User: The target is an HTH hxlR-type domain-containing protein from the TACK group.

Target sequence: MKRVLQEDEICLCALKGTIDLVARKWSLFVLNVIGNNERLRFHEIMDMLEGVSPTTLTETLDKLVTLGLIKRDSYLETPPRVEYSLTAQGSELRAAIHPLLMWAAKKDPAKGRDPGCPVFARVAICP

Starting nanobody, numbered sequentially along the chain: EVQLVESGGGVVQPGGSLRLSCVASRIDSKIEIIAWYRQTPGNQRDWLATIMRKDKTLYADSVKGRFTVSRDNAKNTVYLQMNSLRPEDTALYYCRDLELNYWGQGTLVTVSS

Reply: Nothing here is measured; every structure and outcome is a prediction.

User: In the binder's CDR1, Ser29 only grazes target Pro80. Is it true that S29V would leave binding unaffected?

Reply: Yes, predicted binding is essentially unaffected, and the starting design remains the baseline. Val29 makes no lasting contact, and although contacts with target Phe42 and His43 rearrange, the position itself seems peripheral.

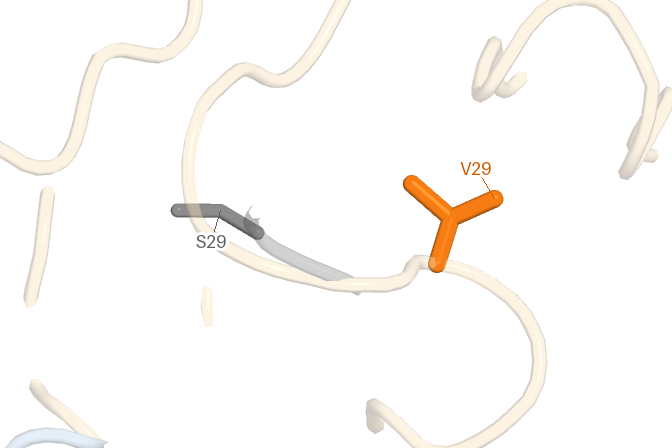
S29V with the old binder overlaid on the new pose, the old side chain gray and the new one orange; target residues, blue in close-ups, are too distant to appear. Each close-up shows one of several predicted models, with close polar atoms joined by dashes; some don't hold up in repeat predictions, and the text doesn't count them.

User: Asn101 in the binder's CDR3 rests against target Arg72. Is N101D harmful or helpful?

Reply: Neither, by the prediction, so the baseline stands. Asp101 keeps the packing and adds a salt bridge to Arg72, but it also sits near the target's negative Asp62, and binder Thr50 loses its hydrogen bond to target Thr55. The gains and costs may cancel.

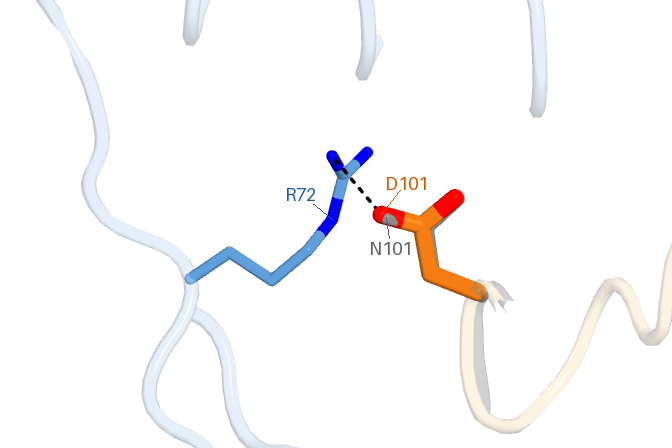
N101D beside target Arg72.

User: Binder Leu100, also in CDR3, lies against target Pro80, Arg81 and Val82. Is L100E a gain-of-affinity replacement?

Reply: Yes, predicted affinity improves, and this variant becomes the baseline. Glu100 still leans on Arg81, while forming a salt bridge with target Arg41 and a hydrogen bond to the Val82 backbone. A carboxylate probably suits this basic patch because it can use polar partners that leucine cannot.

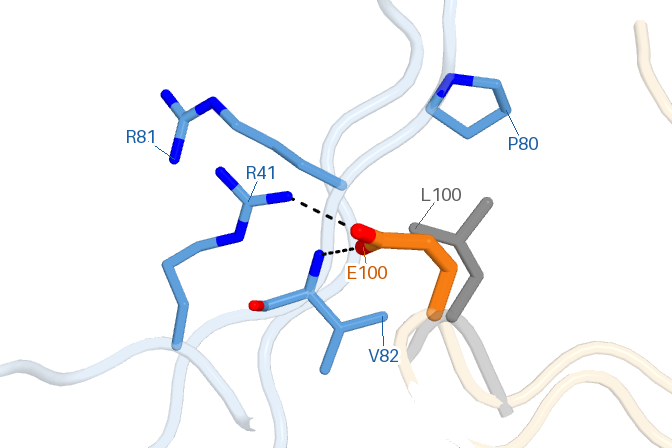
L100E among target Arg41, Pro80, Arg81 and Val82.

User: The binder's Ile33 in CDR1 now touches target Pro54, and its Leu98 in CDR3 touches Pro54 and Thr58. Is I33V+L98P bad news for binding?

Reply: Yes, predicted binding is weaker, so the baseline stays. The binder shifts, with Val33 against target His43 and Pro98 against Phe42 and Pro54, while binder Thr50 and Met52 lose their contacts. Proline's constrained backbone may reshape CDR3, though the two effects cannot be separated.

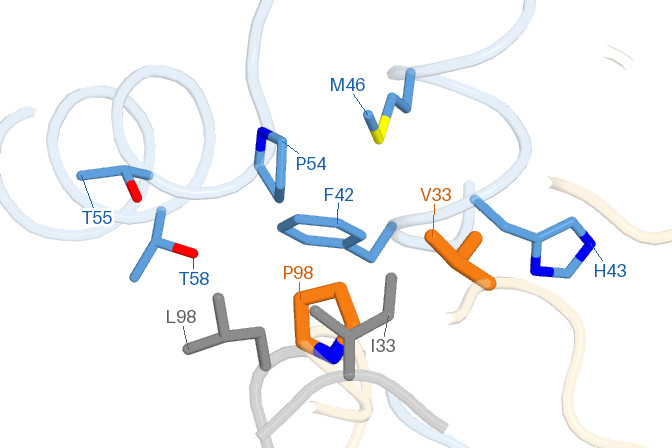
I33V+L98P with target Phe42, His43, Pro54 and Thr58.

User: Can you tell me whether L98N+N101W improves or worsens binding? It replaces the leucine on target Pro54 and Thr58 and the asparagine on target Arg72.

Reply: It greatly worsens predicted binding and is dropped. No reliable bound arrangement emerges, so the new contacts are unknown. A polar residue in leucine's packing site, a bulky tryptophan beside Arg72, or both could be responsible.

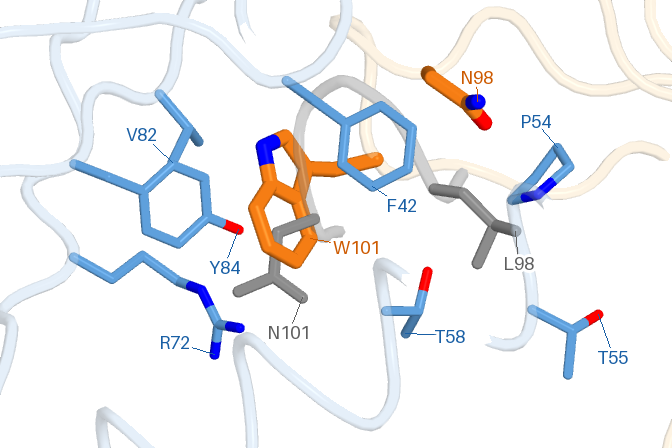
L98N+N101W with target Phe42, Pro54, Thr58, Arg72 and Tyr84.

User: Binder Glu100 engages target Arg41, Arg81 and Val82, while Asn101 meets target Arg72. Would E100L+N101G leave binding unaffected?

Reply: No, binding is predicted to drop, and the baseline holds. Leu100 returns to target Pro80, Arg81 and Val82, Gly101 has no stable partner, and the binder shifts. Giving up the glutamate's polar contacts probably costs something, and the glycine may too.

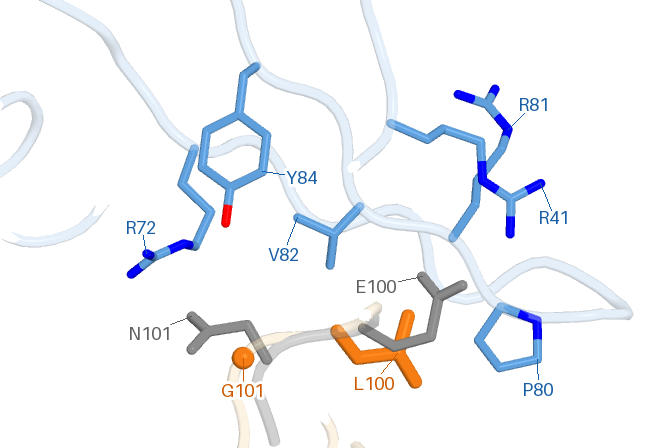
E100L+N101G with target Arg41, Arg72, Pro80, Arg81 and Val82.

User: Arg96 in the binder's CDR3 forms a salt bridge with target Asp62, but lies near the target's positive Arg72. Binder Ile33 touches target Pro54. Is I33V+R96Y harmful or helpful?

Reply: Very harmful, according to the prediction, so neither replacement is kept. The variant cannot be placed on the target with confidence. Losing the salt bridge is a plausible cause, but this pair alone cannot establish it.

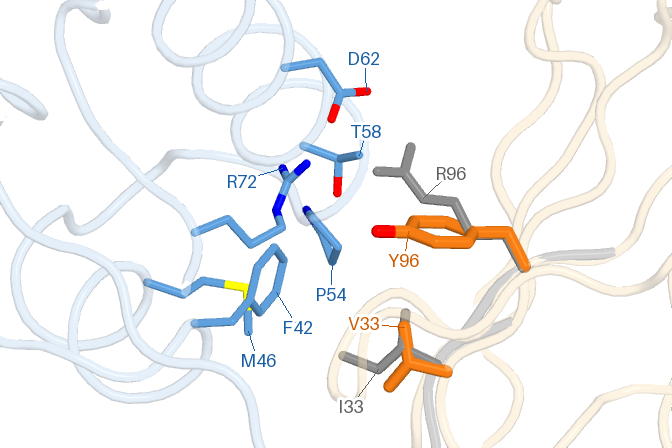
I33V+R96Y overlaid on the baseline's pose, with target Phe42, Pro54, Asp62 and Arg72.

User: L98I puts an isomer in place of the leucine touching target Pro54 and Thr58. Does it gain affinity?

Reply: No, it sharply reduces predicted affinity, and Leu98 stays. There is no trustworthy complex to inspect. Since isoleucine is similarly hydrophobic but branches closer to the backbone, shape appears to matter here.

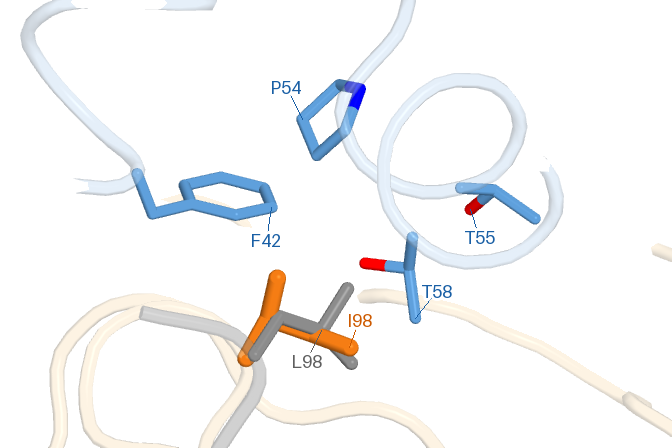
L98I overlaid on the baseline's pose, with target Phe42, Pro54, Thr55 and Thr58.

User: I would like to ask whether R96Y alone, replacing the arginine paired with target Asp62, is bad news for binding.

Reply: Yes, very bad news in the prediction, and the baseline is unchanged. Again no dependable pose appears, so R96Y does the damage even without I33V. Neutral tyrosine cannot form the salt bridge, which likely outweighs any relief of repulsion from target Arg72.

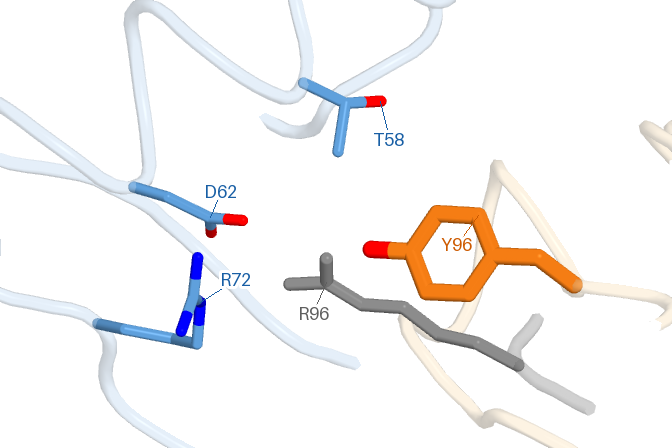
R96Y with target Thr58, Asp62 and Arg72.

User: Arg26 and Asp28 in the binder's CDR1 only brush target Thr78. Does R26T+D28P improve or worsen binding?

Reply: Neither; it looks neutral in the prediction and is not carried forward. Neither Thr26 nor Pro28 holds a contact, and there was probably little to lose at this edge.

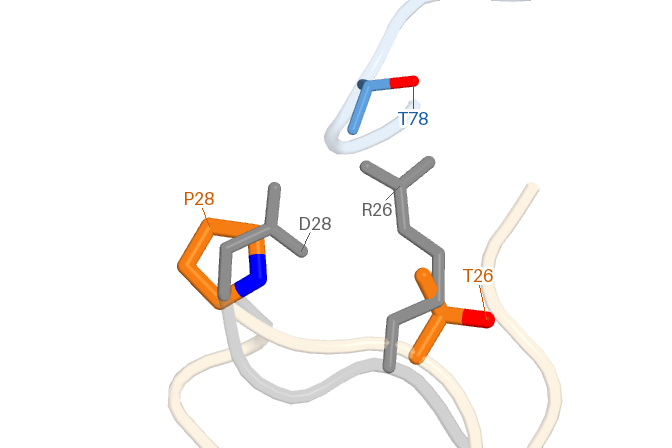
R26T+D28P near target Thr78.

User: Binder Asp28 skims target Thr78, and Tyr102 in CDR3 has no consistent contact. Is it true that D28I+Y102L would leave binding unaffected?

Reply: No, predicted binding rises, and both replacements join the baseline. Ile28 has no stable partner, but Leu102 settles against target Pro80, and binder Glu99 gains packing and hydrogen bonds with target His43. Leucine may fit the nonpolar proline ring better and help seat CDR3, though neither replacement is tested alone.

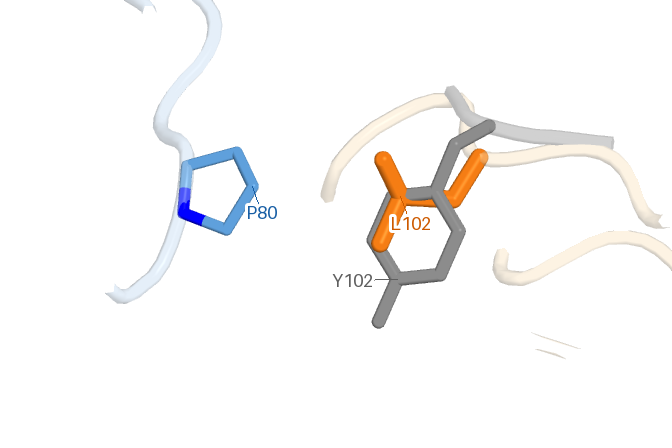
Y102L beside target Pro80.

User: Leu58 in the binder's CDR2 hardly reaches target Ser53 and Thr55. Is L58E harmful or helpful?

Reply: Helpful, the prediction suggests, and it enters the baseline. Glu58 forms hydrogen bonds with both residues. Serine and threonine carry hydroxyl groups, so a hydrogen-bond acceptor likely serves here better than a hydrocarbon.

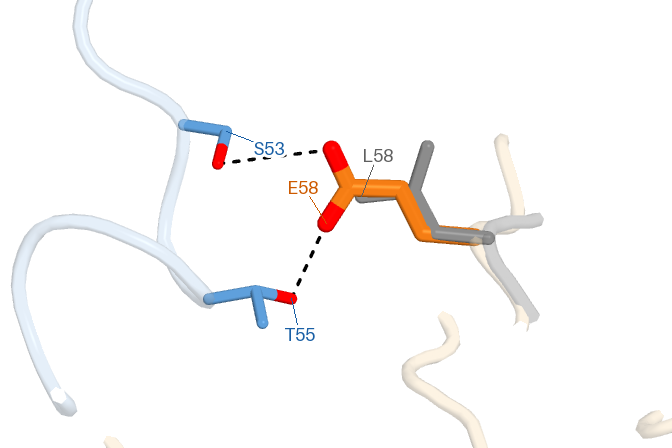
L58E beside target Ser53 and Thr55.

User: N101G alone removes the binder side chain resting on target Arg72. Is that a gain-of-affinity replacement?

Reply: No, predicted affinity falls steeply, so Asn101 stays. Gly101 makes no lasting contact and may also loosen the loop. Since aspartate is tolerated, having a side chain against Arg72 seems to matter more than its charge. The contacts do not explain why E100L+N101G costs less on the earlier baseline.

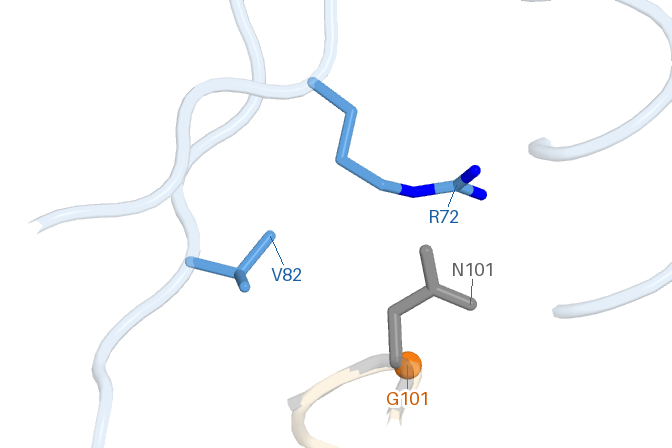
N101G with target Arg72 and Val82.

User: L98R puts a charge where binder Leu98 meets target Pro54 and Thr58. Is that bad news for binding?

Reply: Yes, predicted binding is far weaker, and the variant is set aside. No convincing pose is found. A long, charged side chain probably fits poorly in a site that rejects even isoleucine.

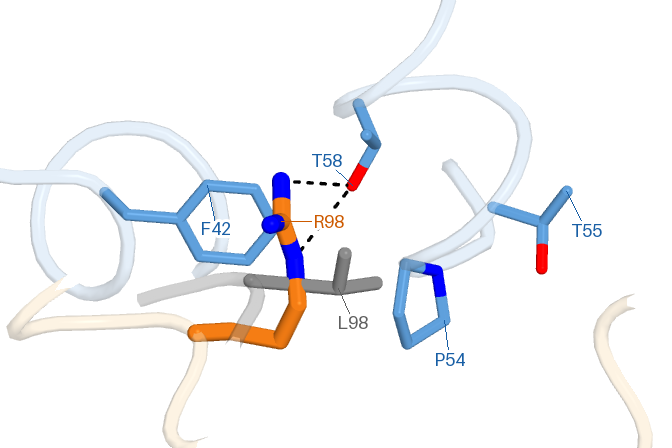
L98R with target Phe42, Pro54, Thr55 and Thr58.

User: Binder Arg96 pairs with target Asp62, and binder Glu100 with target Arg41 and the Val82 backbone. Can you tell me whether swapping them, R96E+E100R, improves or worsens binding?

Reply: It worsens predicted binding severely, leaving the baseline as it is. Glu96 finds no steady partner. Arg100 lies against target Pro79 and Pro80 and hydrogen-bonds to the Pro80 backbone, but sits near the positive Arg41. Both salt bridges vanish although net charge is unchanged, which suggests that the placement of each charge is what counts.

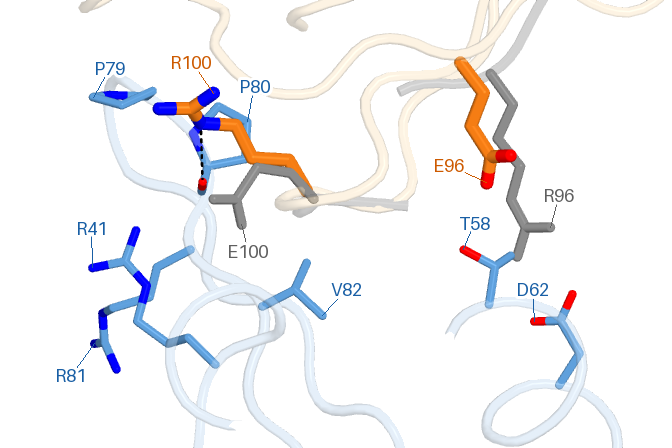
R96E+E100R with target Arg41, Asp62, Pro79, Pro80 and Val82.

User: Ile27 in the binder's CDR1 sits against target Thr78. Would I27F leave binding unaffected?

Reply: Yes, predicted binding is about the same, and the baseline keeps Ile27. Phe27 only grazes target Thr78 and Pro79, so close packing here seems to contribute little.

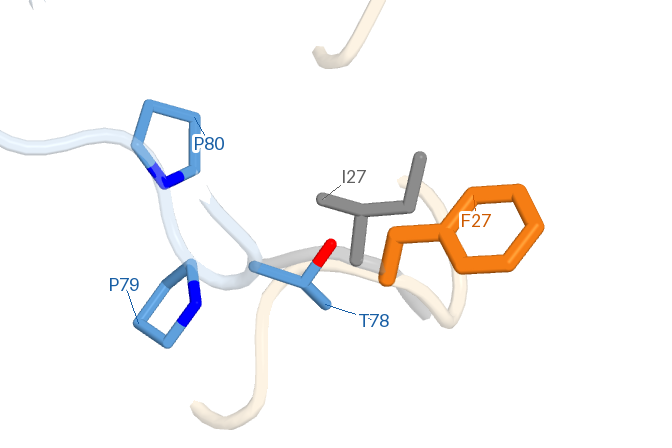
I27F near target Thr78, Pro79 and Pro80.

User: Binder Ile33 contacts target Pro54, and binder Glu58 hydrogen-bonds to target Ser53 and Thr55. Is I33L+E58R harmful or helpful?

Reply: Strongly harmful in the prediction, so it is not adopted. The binder has no reliable placement. Arginine cannot accept hydrogen bonds as glutamate does, and leucine may fit Pro54 differently, but the blame cannot be divided between them.

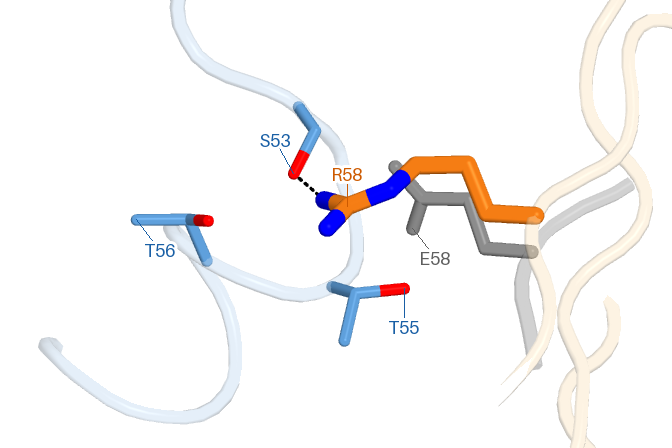
E58R with target Ser53, Thr55 and Thr56.

User: Which design is best overall?

Reply: The one carrying D28I+L58E+L100E+Y102L, which has a confidently modelled interface and is predicted to bind far better than the starting nanobody.

Its sequence: EVQLVESGGGVVQPGGSLRLSCVASRIISKIEIIAWYRQTPGNQRDWLATIMRKDKTEYADSVKGRFTVSRDNAKNTVYLQMNSLRPEDTALYYCRDLEENLWGQGTLVTVSS

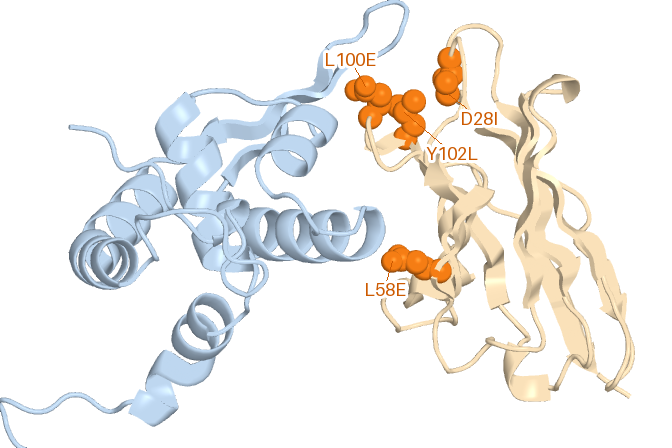
The whole final complex, with the target pale blue, the binder pale orange and the side chains that differ from the start as orange spheres.

User: What does this target want from a binder?

Reply: The predictions favor an interface carried by CDR3, with charges matched to their neighbors: binder Arg96 facing target Asp62, and binder Glu100 facing target Arg41 and the Val82 backbone. They favor leucine at binder position 98 against target Pro54 and Thr58, and asparagine or aspartate at 101 against target Arg72. Binder Glu99 meets target Phe42 and His43 but is never varied, and binder Leu102 on target Pro80 is supported only together with Ile28.

Outside CDR3, they favor glutamate at binder position 58 to hydrogen-bond with target Ser53 and Thr55. Nearby, the binder's Ile33 and Met52 cover target Pro54, while its Trp47 and Thr50 meet target Thr55. Binder positions 26 to 29 appear tolerant.

They argue against replacing Leu98, even with isoleucine, putting tyrosine at 96, swapping the charges at 96 and 100, or trimming 101 to glycine. Arginine at 58 and changes at 33 are suspect too, though they appear only alongside other replacements.